Mutating a minibinder against a histone acetyltransferase

The target is a histone acetyltransferase from Opisthokonta, possibly a single domain of it. All structures and binding effects described here come from computation, not experiment.

Target sequence: MFLDHKTLYYDVDPFLFYVMSTRSDKGCHIVGYFSKEKESADGYNVACIMTLPQHQRKGYGRLLIQFSYELSKIEGKLGSPEKPLSDLGLLSYRQYWSENILDLLLGYNERDDRVTIEVISKTLAMMTQDVEHTLQAMNMQVYHKSDHKIVIPDKLIKQREKQKQKQKRSLDLARIQWKPPVFTAWSRTWGW

Starting binder, 64 residues: MRRARFADADDRAAVLELALFLADGDDPDATVKVVVELGDGVFLAAVDFDQFQRLLERENRRRR

Folding the sequences together gives this model.
Amino acid sequence: MFLDHKTLYYDVDPFLFYVMSTRSDKGCHIVGYFSKEKESADGYNVACIMTLPQHQRKGYGRLLIQFSYELSKIEGKLGSPEKPLSDLGLLSYRQYWSENILDLLLGYNERDDRVTIEVISKTLAMMTQDVEHTLQAMNMQVYHKSDHKIVIPDKLIKQREKQKQKQKRSLDLARIQWKPPVFTAWSRTWGW
Amino acid sequence: MRRARFADADDRAAVLELALFLADGDDPDATVKVVVELGDGVFLAAVDFDQFQRLLERENRRRR
């Protein structure tokens, strides 16, 4: 099964399908995909997302999610996946959000920079609700001087260092060359 | 179709091979909207719904 329930009930002409493939000496293989509205009224950067069962647990899901947020950054918009997510999808997004928010915050840890939910959200193109929910789940907010501050517990630093040693795949962001399609209302066509 | 950064002929050939694979017999310039090489032999490309459906049907046949 390659499309989820949401795609079957909507006009698919407003969507593009971003197909992730591998190339080897045995040829090309599709490993996963996501669908994305060409223009989303609700700020969704993903409608359906799936890693094919035979390719799961190989890091492709994280790359799909990462690419979807890189598109949001290029668009200059915040993004979030359309709900509901599958159980696997939700787990994958929670892990993605946690890792990327933590990595961003670790980059600020050398000096006393003021890092807010708004700064995190804008930098990572994540909706503020997703950022706040993730910080709460990681116990990274503390009350200080009548305001909430963001701190990094030492155990998360050690846990993230272990995770990075096992991580095999990441996007080469310099290779991304994409621009959003433009809808022409008079002709009801999409162009680049 | 274009990659984010082009370095040599092997990269160009890989992008073409992938575009032909995804076009499934159609003109890749007309059916594959963008190809991005992500490193380590991994690519991402955009296609419309009709092309996506053909790819799904092909994948189902290959699994049989």

The site centres on the target strand running from Phe17 to Arg23, flanked by Cys28, Ile30 and Tyr33 and by Phe67, Arg169 and Arg175. The binder pairs its second strand with that strand, while its first strand and two helices cover the surroundings. Each candidate carries two binder mutations and is compared with the parent, the best design so far.

1. Q: Would A14L with L38F make a stronger or a weaker candidate? A: Weaker, the prediction suggests. Leu14, in the first helix, keeps alanine's contact with target Arg23. In the first strand, Leu38 rests against target Phe67 and Leu171, whereas Phe38 only grazes Arg169, and the binder shifts. The ring may fit that hydrophobic patch poorly.

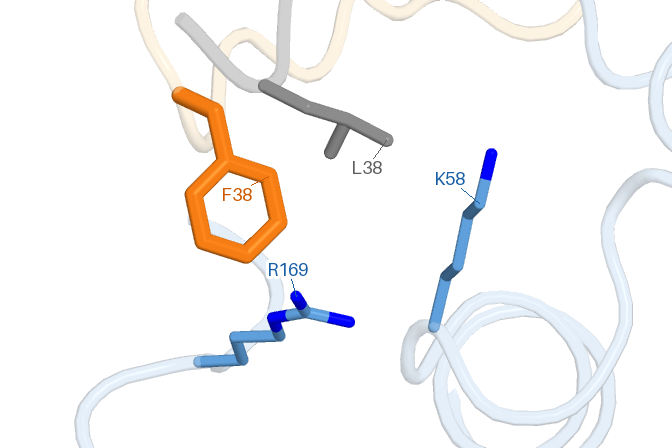
L38F near target Lys58 and Arg169, with the old binder overlaid on the new pose; close-ups show old side chains gray, new ones orange and target residues blue. Only one of the repeated predictions is pictured each time, with dashes for its possible hydrogen bonds; the text goes by what most predictions agree on, which may be fewer bonds.

2. Q: How do V42L and V47T affect recognition of the target? A: Predicted recognition suffers. Both sit in the second strand. Leu42 reaches beyond target Met20 to Thr22 and Tyr60, and Thr47 adds a hydrogen bond to target Phe17's backbone. However, binder Phe21 and Leu55 both lose target Ile30, which may outweigh those gains.

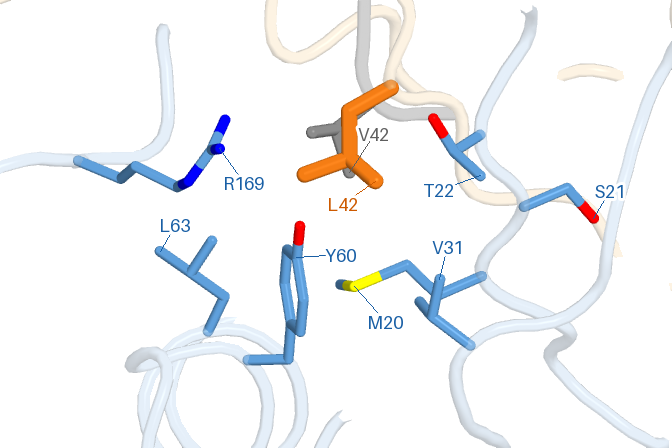
V42L with target Met20, Thr22 and Tyr60.

3. Q: What are L18V and R63E likely to do to binding? A: Likely enhance it, as modelled. In the first helix, Val18 trades leucine's contact with target Cys28 for Arg23, and binder Leu22 gains target Ile30. In the second helix, Glu63 hydrogen-bonds to target Gln54, which arginine only brushed. Either mutation could be responsible, and both enter the parent.

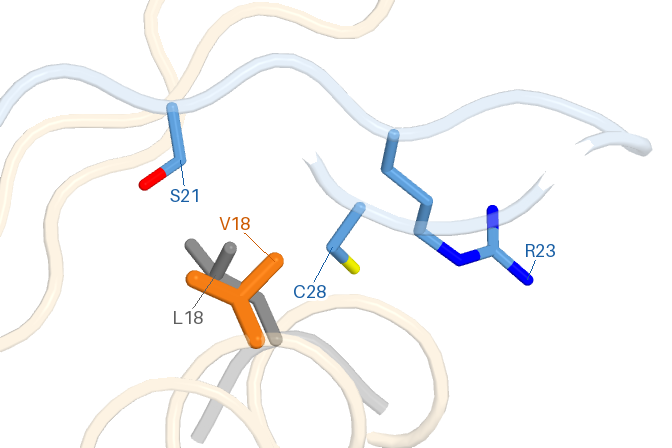
L18V with target Ser21, Arg23 and Cys28.

4. Q: Is a candidate with D11Q and A46F stronger or weaker? A: It is predicted to be weaker. Neutral Gln11, in the first helix, loses aspartate's salt bridge to target Arg175. In the second strand, Phe46 meets target Leu16 and Trp190 instead of Tyr18. Lost charge pairing and added bulk are both plausible causes.

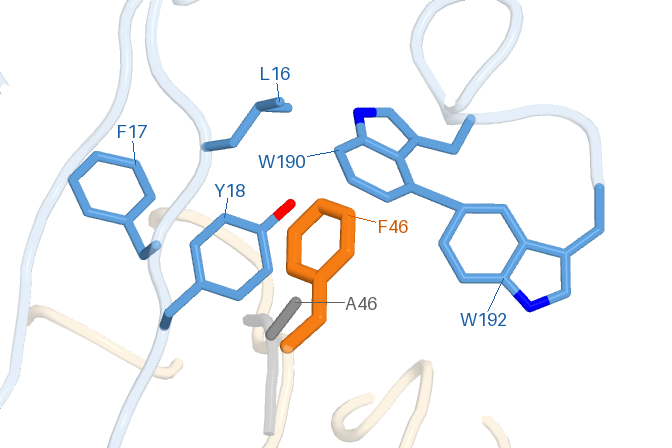
A46F with target Leu16, Tyr18 and Trp190.

5. Q: What effect do L44V and F49R have on recognition? A: Modelled recognition improves. Val44 retains leucine's contacts with target Tyr18, Met20 and Phe67, and its branched shape generally suits strands. Arg49, in the second helix, keeps phenylalanine's contact with target Phe17 and adds a salt bridge to Asp13. Binder Leu56 also gains target Tyr33. The pair is carried forward, its separate contributions unresolved.

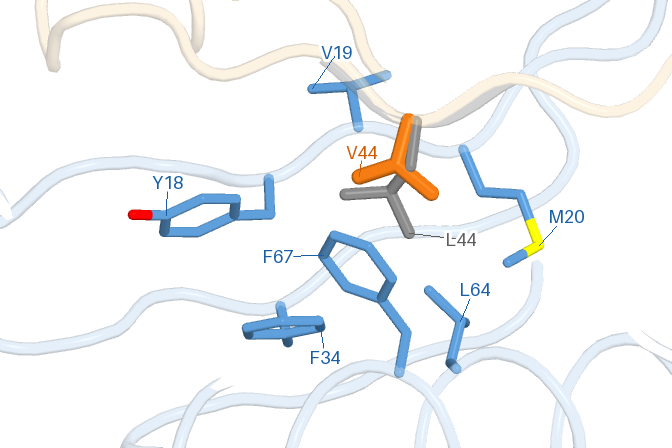
L44V with target Tyr18, Met20 and Phe67.

6. Q: What might R2P and V47L do to binding? A: They are expected to diminish it. Near the binder's N-terminus, Pro2 removes arginine's like-charge encounter with target Lys179 and just skims Trp192. Leu47 keeps the strand's backbone bond to target Phe17 and adds contact with Val19. These seemingly helpful changes leave the decline unexplained.

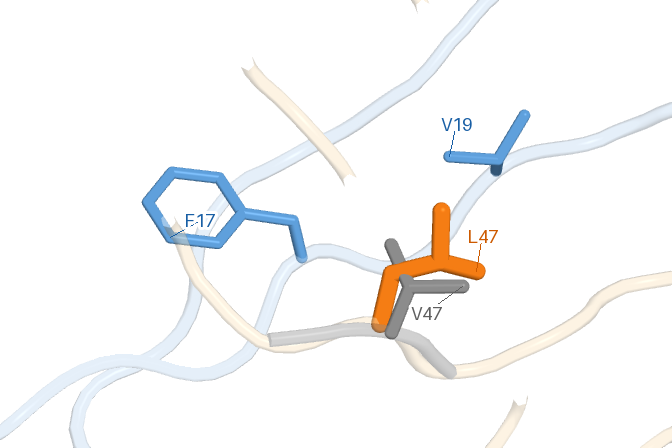
V47L with target Phe17 and Val19.

7. Q: Would G39E with Q51V strengthen or weaken the candidate? A: Neither; it is computed to be about equivalent, so the parent stays. Where first-strand Gly39 hardly reaches target Arg175, Glu39 touches Leu63, bonds to Ser170's backbone and forms a salt bridge with Arg169. Binder Asp40 switches from target Arg169 to Arg175, so the gain may be largely an exchange. Position 51, in the second helix, has no lasting contact either way.

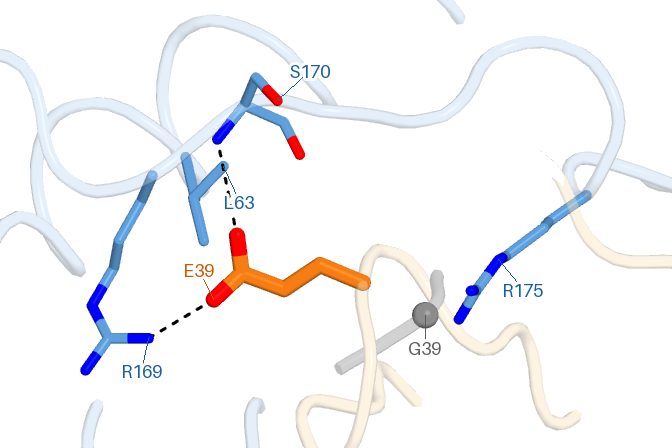
G39E with target Leu63, Arg169, Ser170 and Arg175.

8. Q: How well is the target recognised with E17Y and D40E? A: Far less well, by prediction. Tyr17, in the first helix, keeps target Cys28 but loses glutamate's salt bridge to Arg23. In the loop between the strands, Glu40 loses aspartate's bridge to target Arg169 despite having the same charge, suggesting that side-chain length matters there.

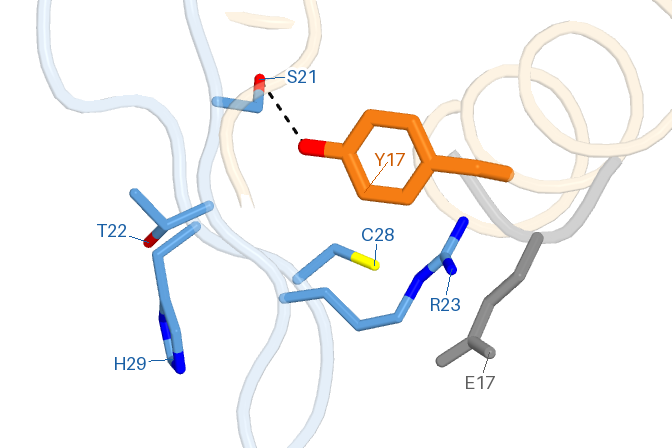
E17Y with target Arg23 and Cys28.

9. Q: What are K33S and R49V likely to do? A: Sharply diminish predicted binding. Ser33, in the first strand, lacks lysine's reach to target Trp192. Val49 still touches target Phe17 but abandons Asp13. Shortening both side chains probably costs useful contact, though the blame cannot be divided.

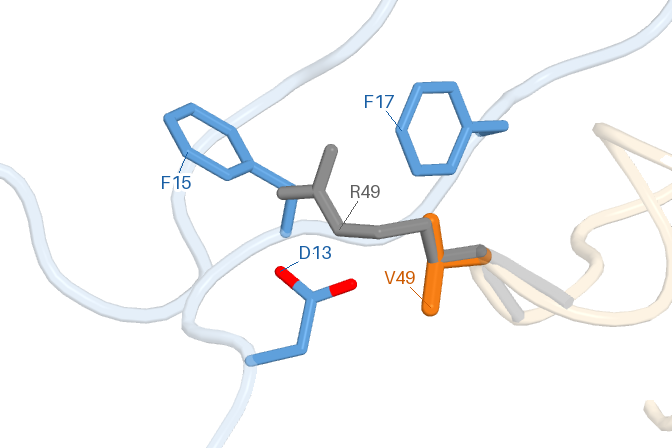
R49V with target Asp13 and Phe17.

10. Q: Do V42W and V44L give a stronger or a weaker candidate? A: Much weaker, as computed. Trp42 leaves target Met20 for Thr22, while the restored Leu44 touches the same target residues as valine. Binder Asp40 loses its salt bridge, and Leu22 and Leu56 lose their contacts. Extra bulk along the paired strand may unsettle its neighbours.

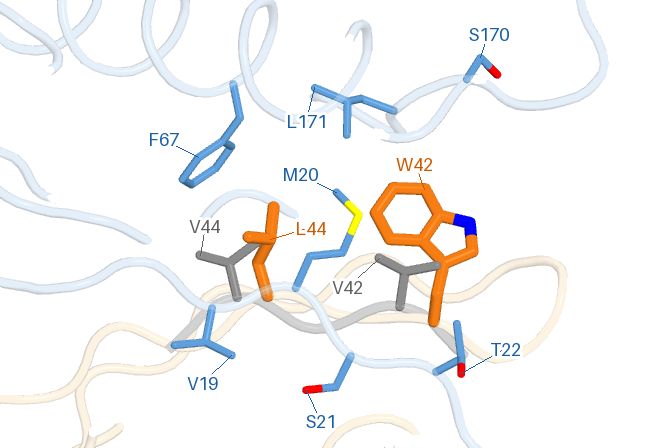
V44L and V42W with target Met20, Thr22 and Phe67.

11. Q: How does recognition respond to E17T and A46L? A: It suffers badly in the prediction. Thr17 loses target Arg23 and scarcely meets Cys28. Leu46 adds target Leu16 to alanine's Tyr18 contact, but binder Phe21 and Leu22 come away from target Ile30. The missing salt bridge may leave the first helix poorly anchored.

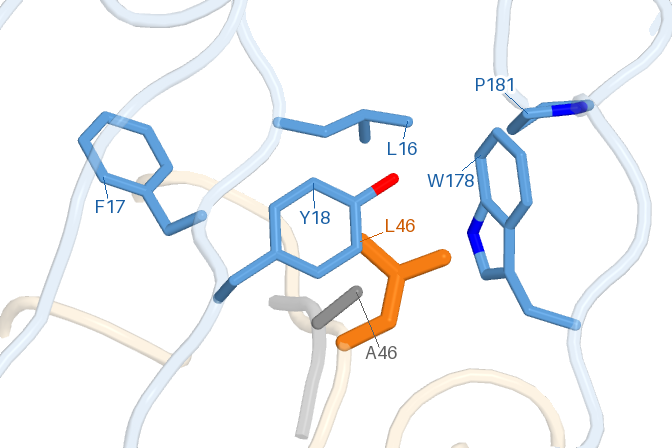
A46L with target Leu16 and Tyr18.

12. Q: What would R49N and E63P do to binding? A: Likely little, as modelled, and the parent is retained. Asn49 keeps target Phe17 and replaces the Asp13 salt bridge with a hydrogen bond involving backbone. Pro63 gives up target Gln54. Neither the salt bridge nor the Gln54 bond therefore appears essential.

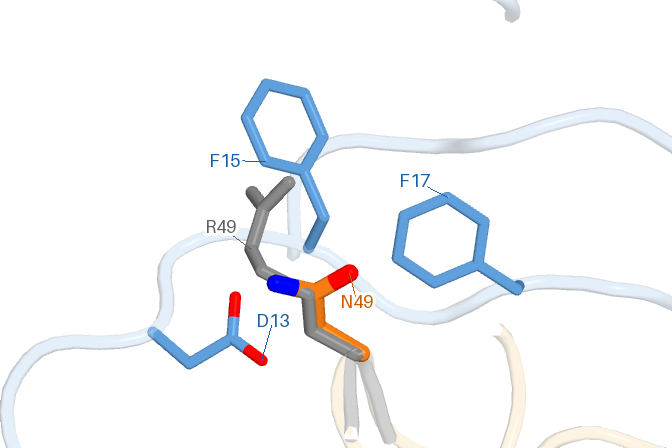
R49N with target Asp13 and Phe17.

13. Q: Is the M1L and V18T candidate stronger or weaker? A: Weaker, it seems from the model. The binder's first residue has no persistent target contact in either form. Thr18 resembles valine in shape but is polar, and its contact with target Arg23 becomes marginal. That is the likelier cause, although it is not isolated.

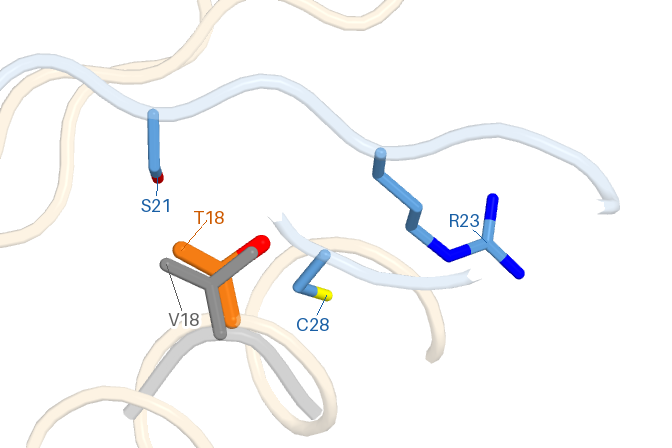
V18T with target Ser21 and Arg23.

14. Q: What happens to recognition with G39E and A45V? A: Predicted recognition falls steeply. Here Glu39 only brushes target Ser170. Val45 keeps alanine's backbone bond to target Val19, but binder Val18 loses target Arg23 and Phe21 loses His29 and Ile30. Because G39E was tolerated earlier, suspicion falls on A45V, whose bulk may displace the first helix.

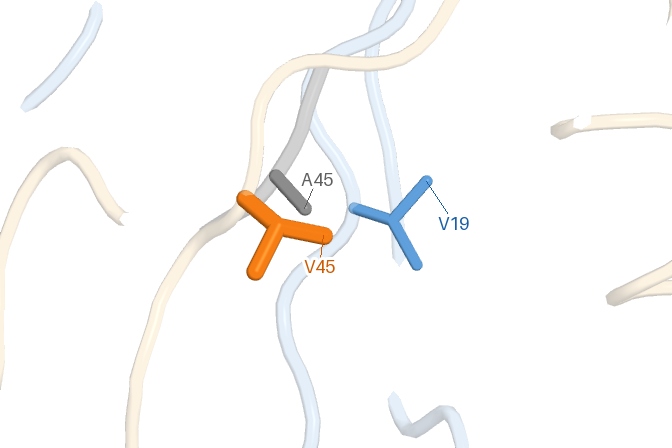
A45V with target Val19.

15. Q: What are E17M and L55P likely to do to binding? A: Greatly diminish it, the computation indicates. Met17 loses glutamate's hold on target Arg23 and Cys28, Pro55 loses leucine's on Ile30, and the binder adopts another pose. Proline may also distort the second helix, since it cannot donate a backbone hydrogen bond.

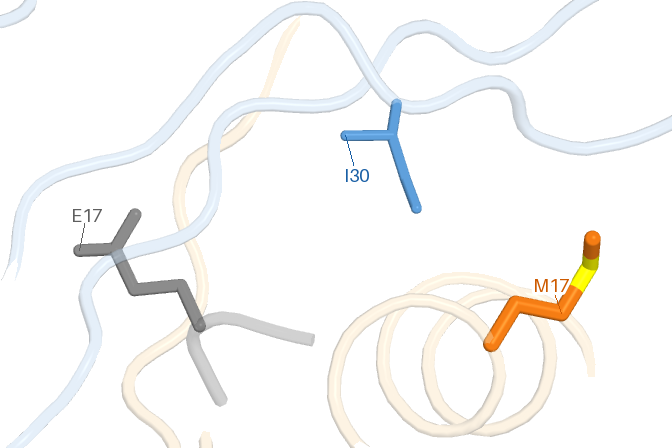
E17M and target Ile30, with the old binder overlaid on the new pose.

16. Q: Would F21A with E59Y be stronger or weaker? A: Far weaker is the prediction. In the first helix, Phe21 spans target Cys28, His29 and Ile30, but alanine reaches only Cys28. In the second, Tyr59 keeps target Leu52 and bonds to Gln54, yet loses glutamate's Ile30 contact. Uncovering that hydrophobic side chain is probably costly.

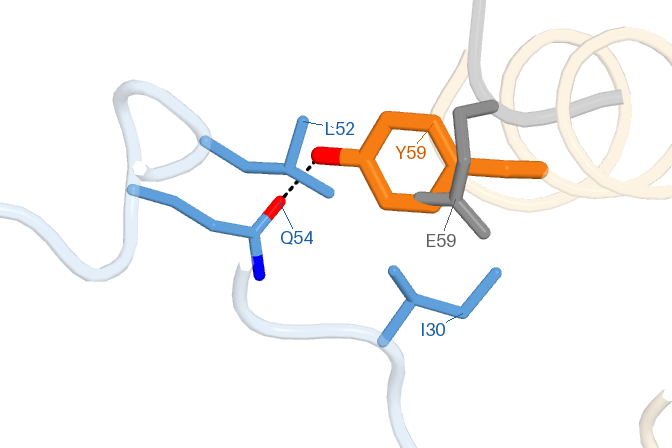
E59Y with target Ile30, Leu52 and Gln54.

17. Q: How do V36I and A45L affect recognition? A: Computed recognition suffers greatly. First-strand Ile36 adds target Trp178 to valine's Phe67 and Ile176 contacts. Leu45 preserves the backbone bond to target Val19, but binder Val18, Phe21 and Leu22 each lose a contact. As with A45V, a larger residue here seems to disturb the first helix.

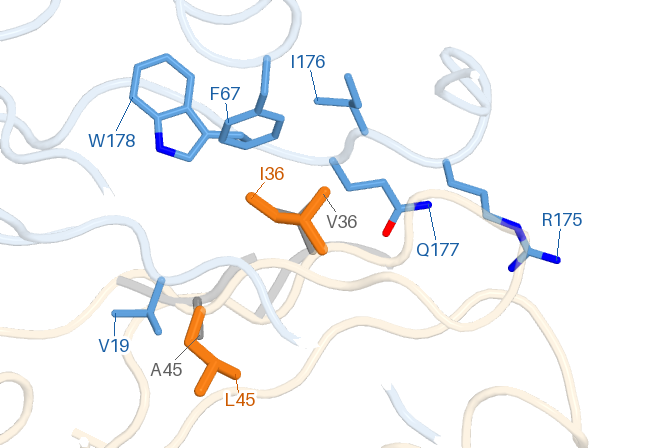
V36I and A45L with target Val19, Phe67, Ile176 and Trp178.

The best design overall is candidate 5, combining L18V, R63E, L44V and F49R. It is predicted to improve on the start, with a confidently modelled interface.

Final sequence: MRRARFADADDRAAVLEVALFLADGDDPDATVKVVVELGDGVFVAAVDRDQFQRLLERENRRER

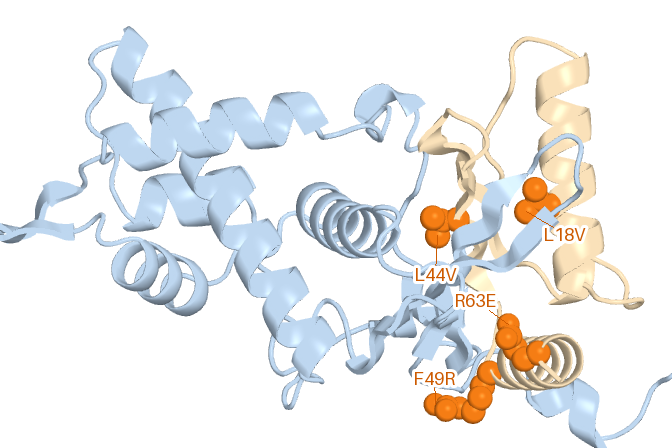
The final complex, with the target pale blue, the binder pale orange and side chains that differ from the start as orange spheres.

What does this target want? The predictions favor a binder strand whose Gly41, Phe43, Ala45 and Val47 make backbone bonds to target Arg23, Ser21, Val19 and Phe17. Compact side chains suit that strand: valine at 42, 44 and 47, and alanine at 45 and 46. Around it, they favor hydrophobic cover, with Leu38 against target Phe67 and Leu171, Val18 against Arg23, and Phe21, Leu22 and Leu55 against Ile30.

They also favor binder Glu17 opposite target Arg23, Asp40 opposite Arg169, and arginine or asparagine at 49 beside Asp13, while position 63 looks tolerant. Since mutations come in pairs, each preference remains an inference. The predictions argue against enlarging the paired strand's small residues, removing the charge at 17, placing proline at 55, or gaining new contacts at the expense of those around target Arg23 and Ile30.